# Mutating a minibinder against a putative restriction endonuclease domain

The starting design is a 63-residue minibinder that lays its first and third helices against its target, a putative restriction endonuclease domain-containing protein from Bacteroidota. All structures and binding effects here are computed, not measured.

Target sequence: MREAIVISTRAIGGFSDDEFYHFCQDNRDLTFERDADGKVILMPNTGGKTGDRNAEITFQLRAWNKAHKLGVTFDSSTTFRLPNTAMRSPDAAWIARERWNKLTTKEQEQFPPLCPDFVIELRSRTDSLAGLGKKMQEWMENGCRLGWLIDVKGQATHVYRPGREVQKIASFDVSLSGEEVLPGFTLDLRELK

Starting design: DEIERALLGMLKILKKVMKTGDYEEAYKVFKSYAEYFKAKGDTKFAEFFSALAENYLRRARRQ

In silico complex, binder last:
Amino acid sequence: MREAIVISTRAIGGFSDDEFYHFCQDNRDLTFERDADGKVILMPNTGGKTGDRNAEITFQLRAWNKAHKLGVTFDSSTTFRLPNTAMRSPDAAWIARERWNKLTTKEQEQFPPLCPDFVIELRSRTDSLAGLGKKMQEWMENGCRLGWLIDVKGQATHVYRPGREVQKIASFDVSLSGEEVLPGFTLDLRELK
Amino acid sequence: DEIERALLGMLKILKKVMKTGDYEEAYKVFKSYAEYFKAKGDTKFAEFFSALAENYLRRARRQ
């Protein structure tokens, strides 16, 4: 299965937040998201090159965070419940320590009910740029402060900031800056070639 | 269409089985979908539903 499949759930009564969490836990061989309208999205499996690049992204973000201890990092296996009620999984994410610490133990252990401060979306071969662009806008609208849409095939990164135009960086011979959101963080795009 | 109906049927039976624990019912539904798509020549969905069927057969046998 090479692309995400969107399934309307009205005919089966939809899923509450708790139902969706337990549904996902009972079906770990499958990967699901839920959009703001309650549609369930069956996600494709990750390809080998995408998996390798996801590991590199997570490694660089995690290394910075361990050195600076400003928050918590997440890999592509984490789903977040957004303020608009969508349930989304970014390829990598970071949440400031104080926001993470306000969650209960249950909230930290299930699908955390907050939008990350920072997200990375890595475009796979089957993703449309427009579709990932919509997902990036959803991240921004739900409280994300900085987002990177990394397009390896297009050799470009689209930088998202709330209330600002999307910035395109059309080279992988540079590093991306975490700016004020992730002070001192850089991601070396040369490692993703 | 027929793929959409089958996937909705998948969500329906999986949601029901969360409550009932009747893994054999899920197995039968997924086996039926696998055979349907095999007969239509849709190898990818036939394999998808066959893997689901096998998973739920194993769960049923552990009960």

On the binder's helix 1, L7, L8, M10 and L11 cover a hydrophobic patch formed by target I5, I7, I12, F23, F32 and V40. On helix 3, F45, F48 and L52 meet target I5, L30 and L42, while N55, Y56 and R59 hydrogen-bond to the target's polar edge at D26, N27 and D29.

1. The first variant carries K12R, L14Y and M18L on helix 1. The original residues touch target I12, F23/N27 and H22/F23, respectively. The set is predicted to weaken binding. Y14 hydrogen-bonds to target D26 and the H22 backbone, but binder K15 loses its salt bridge to target E19, which may offset that gain.

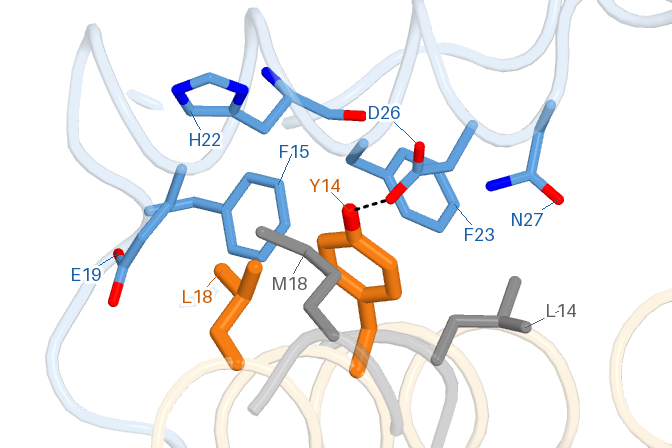
L14Y and M18L near target H22, F23 and D26, with old side chains gray, new ones orange and target residues blue. Each close-up shows one of several predicted models, with close polar atoms joined by dashes; a bond that most other predictions lack is treated as absent in the text.

2. Next come M10V, K15N and F48W. M10 rests on target F32 and F48 on target L30 and L42, while K15 bonds to target E19 and the I12 and G14 backbone. Binding is predicted to weaken sharply. No reliable pose emerges, so it is only a guess that asparagine is too short to replace the lysine.

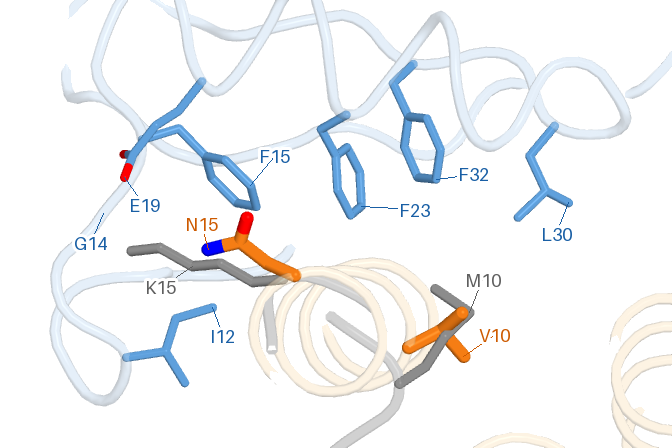
K15N and M10V near target E19 and F32, with the variant laid onto the earlier pose.

3. L14F replaces the leucine against target F23 and N27, and A51K changes a helix 3 residue with no lasting target contact. The pair is predicted to strengthen binding and becomes the running best. F14 nestles among target F15, E19, H22, F23 and D26. K51 finds no steady partner, so the ring's fuller fit is the likelier cause.

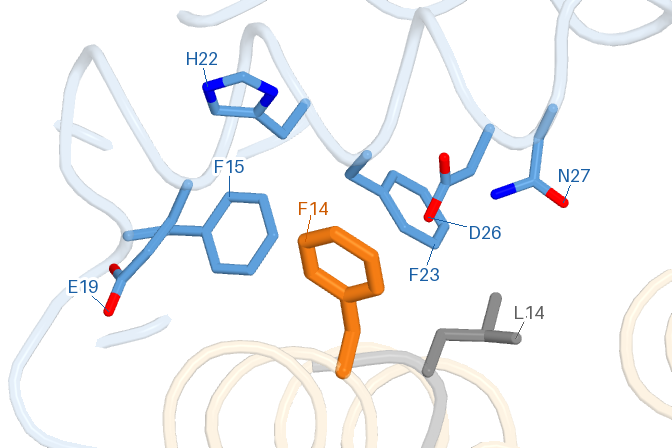
L14F among target F15, H22 and F23.

4. I3H on helix 1 and Y23V on helix 2 alter residues that only graze target I5 and D26, respectively. Together they are predicted to weaken binding greatly. H3 stays marginal, V23 has no steady contact, and binder M10, M18 and R59 each lose an interaction. These changes hardly explain so large an effect.

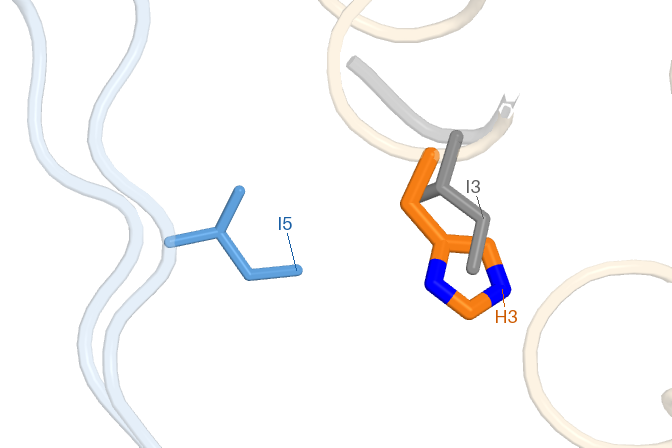
I3H beside target I5.

5. F14W enlarges the ring lying against target F15 and F23, and M18R replaces a methionine on target E19 and H22. This variant is predicted to strengthen binding, and both mutations are kept. W14 retains the ring's neighbours and hydrogen-bonds to target D26, while binder R18 forms a salt bridge with target D18. Either could suit this acidic helix.

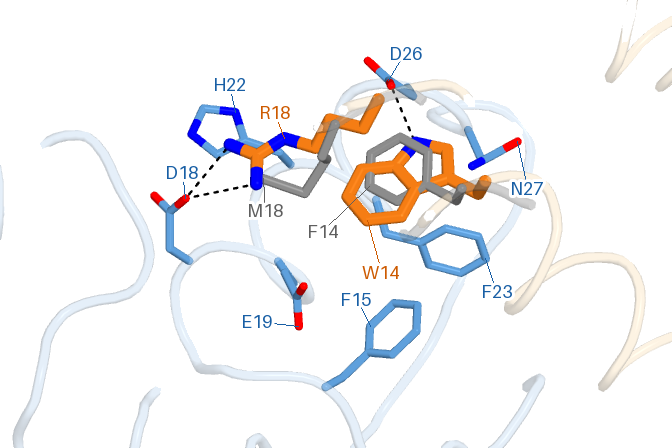
F14W and M18R with target D18, H22 and D26.

6. K15R changes the lysine held by target E19 and the nearby loop backbone, and L52H a leucine skimming target N27 and L30. The prediction is weaker binding. R15 keeps the polar bonds but leaves target F15, and H52 meets target L30. Binder L11 and Y56 lose target I7 and N27, respectively, suggesting a disturbed fit on both helices.

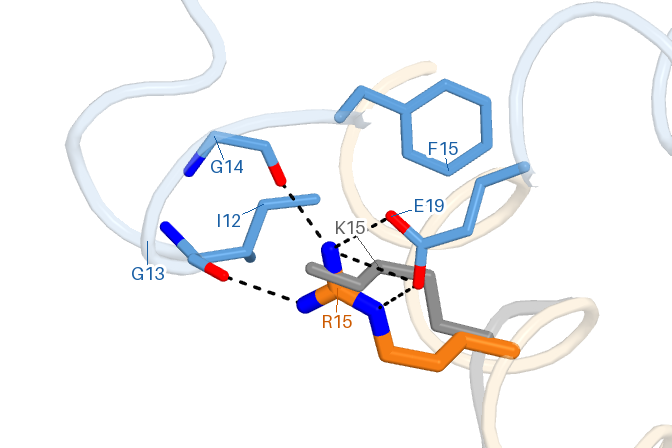
K15R with target I12, G14 and E19.

7. W14Y swaps the ring bonded to target D26, and K51M a lysine brushing target D29. These mutations are predicted to weaken binding markedly. M51 reaches target L30, and Y14 bonds to the target's F23 backbone but gives up E19 and D26. Reduced coverage of the target helix may contribute.

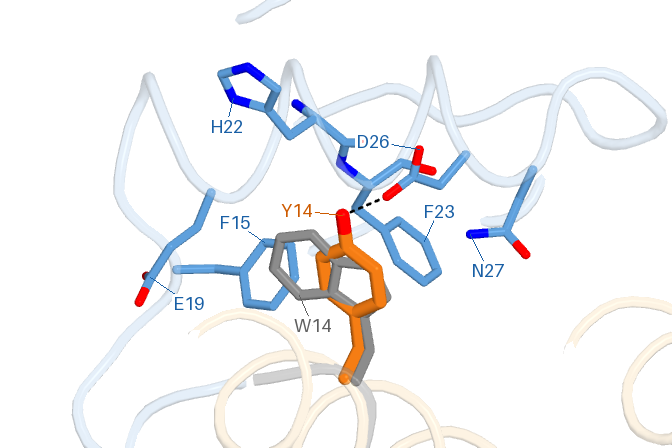
W14Y among target E19, F23 and D26.

8. M10H and W14V replace two helix 1 residues that both lean on target F23. Predicted binding weakens steeply. The pose shifts, H10 has no stable partner, and V14 reaches only target F15 and F23. A more polar residue and a much smaller one probably leave this hydrophobic surface poorly covered.

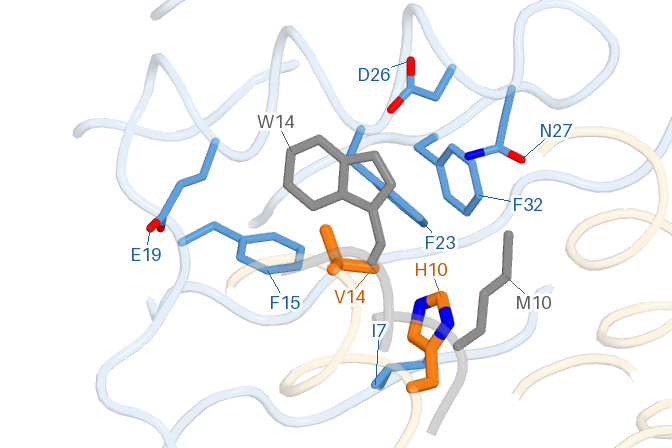
W14V and M10H near target F15, F23 and F32.

9. L11E changes a leucine surrounded by target I7, I12, F15, F23 and V40, while K44R changes a helix 3 lysine just reaching target R2. The variant is predicted to weaken binding severely. In a shifted pose, E11 retains only target F15. The cost of putting a charge in a hydrophobic pocket likely outweighs R44's new salt bridge to target E3.

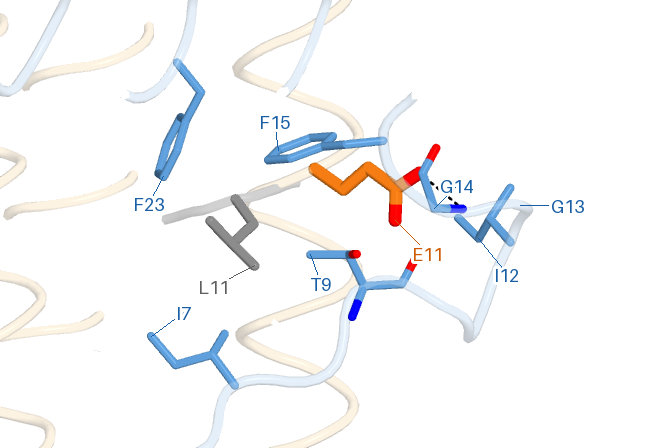
L11E among target I7, I12, F15 and F23.

10. W14F comes with K44E and R59I. W14 hydrogen-bonds to target D26, R59 forms a salt bridge with it, and K44 lies at the fringe of target R2. The combination is predicted to strengthen binding and becomes the running best. F14 and I59 forgo those bonds, though I59 still touches target D26. Binder E44 and D42 now both pair with target R2, so replacing like charges with opposite ones plausibly helps.

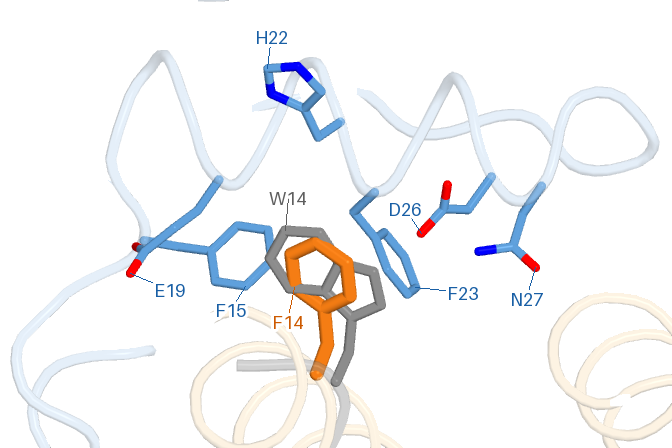
W14F beside target F15, H22, F23 and D26.

11. L8I, L11F and K15A all fall on helix 1. L8 touches target I7 and I12, L11 fills the hydrophobic pocket, and K15 holds the target's loop backbone and E19. Binding is predicted to weaken substantially. I8 moves to target A11, F11 loses target F23, and A15 cannot make the lysine's bonds. Altered packing and the missing polar anchor may both matter.

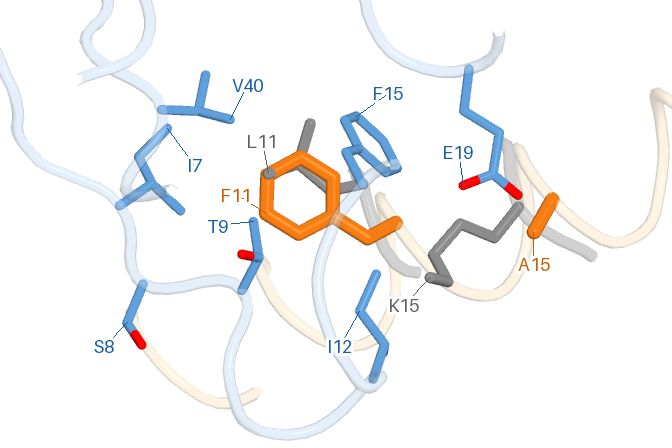
L11F and K15A near target I7, F15 and E19.

12. F14Y, F45M and Y56M replace rings that lie, respectively, against the target helix, target R2/I5/L42 and target D26/N27. Predicted binding is essentially unchanged, and the running best stays. Y14 hydrogen-bonds to target D26 and the H22 and F23 backbone, while both methionines touch less than the rings did. Gains and losses may cancel.

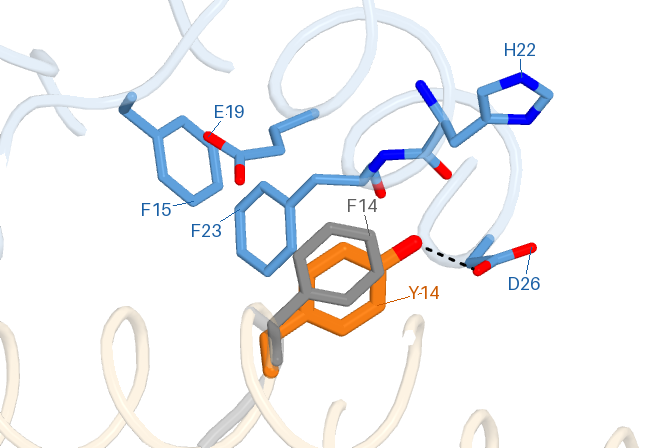
F14Y with target H22, F23 and D26.

13. E44A replaces the glutamate paired with target R2, and I59F the isoleucine on target D26. The two are predicted to weaken binding. F59 keeps the same partner, but A44 scarcely reaches target R2, and binder D42 and F45 let go of it too. Losing that charged cluster is the likelier cause.

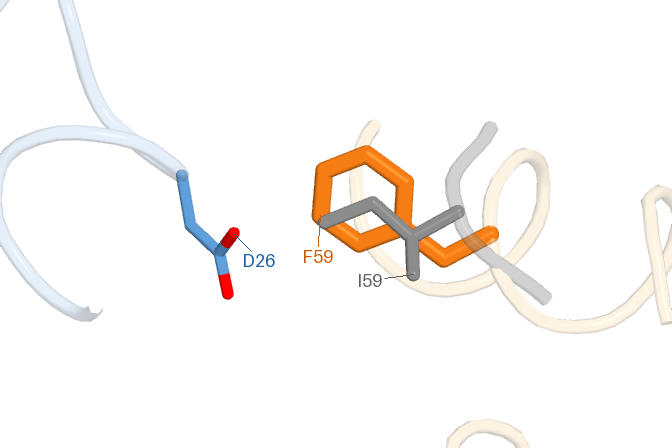
I59F beside target D26.

14. Along helix 3, E44K, N55R and I59L change the partners of target R2, N27/D29 and D26, respectively. A large weakening of binding is predicted. The salt bridges to target R2 vanish, R55 bonds instead to the target's D26 backbone, and L59 disengages. Repulsion between K44 and target R2 may be part of the cost.

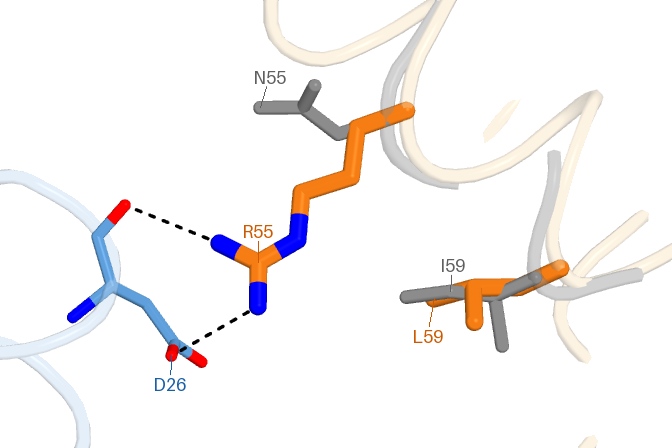
N55R and I59L near target D26, with the old binder laid onto the new pose.

15. D42E lengthens the loop aspartate paired with target R2, and N55E replaces the asparagine bonded to target N27 and D29. This variant is predicted to weaken binding considerably. Neither glutamate holds a target contact. Position 42 may need the shorter reach, and E55 is probably repelled by target D26 and D29.

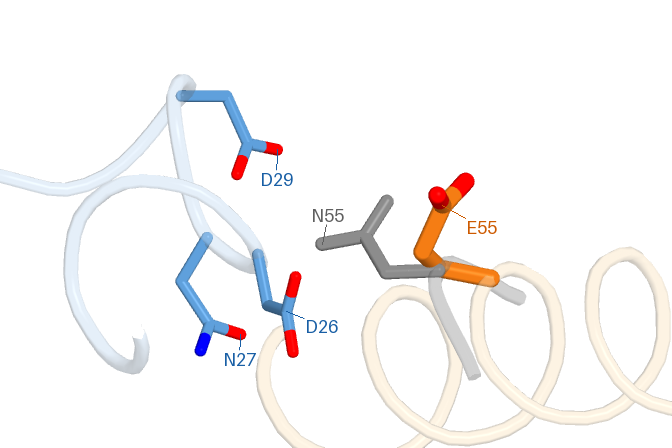
N55E near target D26, N27 and D29.

The overall best is variant 10, which carries L14F, M18R, K44E, A51K and R59I. It has a confidently modelled interface and is predicted to bind far more strongly than the start.

Final design: DEIERALLGMLKIFKKVRKTGDYEEAYKVFKSYAEYFKAKGDTEFAEFFSKLAENYLRIARRQ

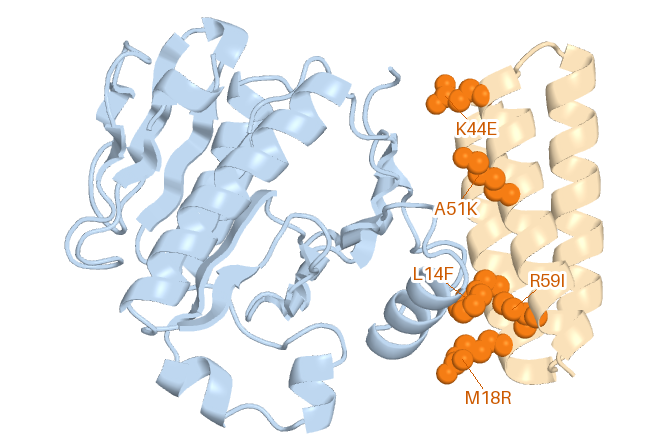
The final complex, with the target pale blue, the binder pale orange and side chains that differ from the start as orange spheres.

The predictions favor a hydrophobic centre with matched polar edges, although mutations always came in groups, so individual roles are inferred. Binder L7, L8, M10, L11, F45, F48 and L52 cover the target's nonpolar surface. Position 14 suits phenylalanine or tryptophan, whereas tyrosine appears in no improved variant. Around this centre, the favored binder residues are K15 for the target's loop backbone and E19, R18 for target D18, the acids D42 and E44 for target R2, and the neutral hydrogen-bonding N55 for target N27 and D29. The predictions argue against charge at binder position 11, small side chains at 14 or 15, removing the acid at 44, and a charged residue at 55.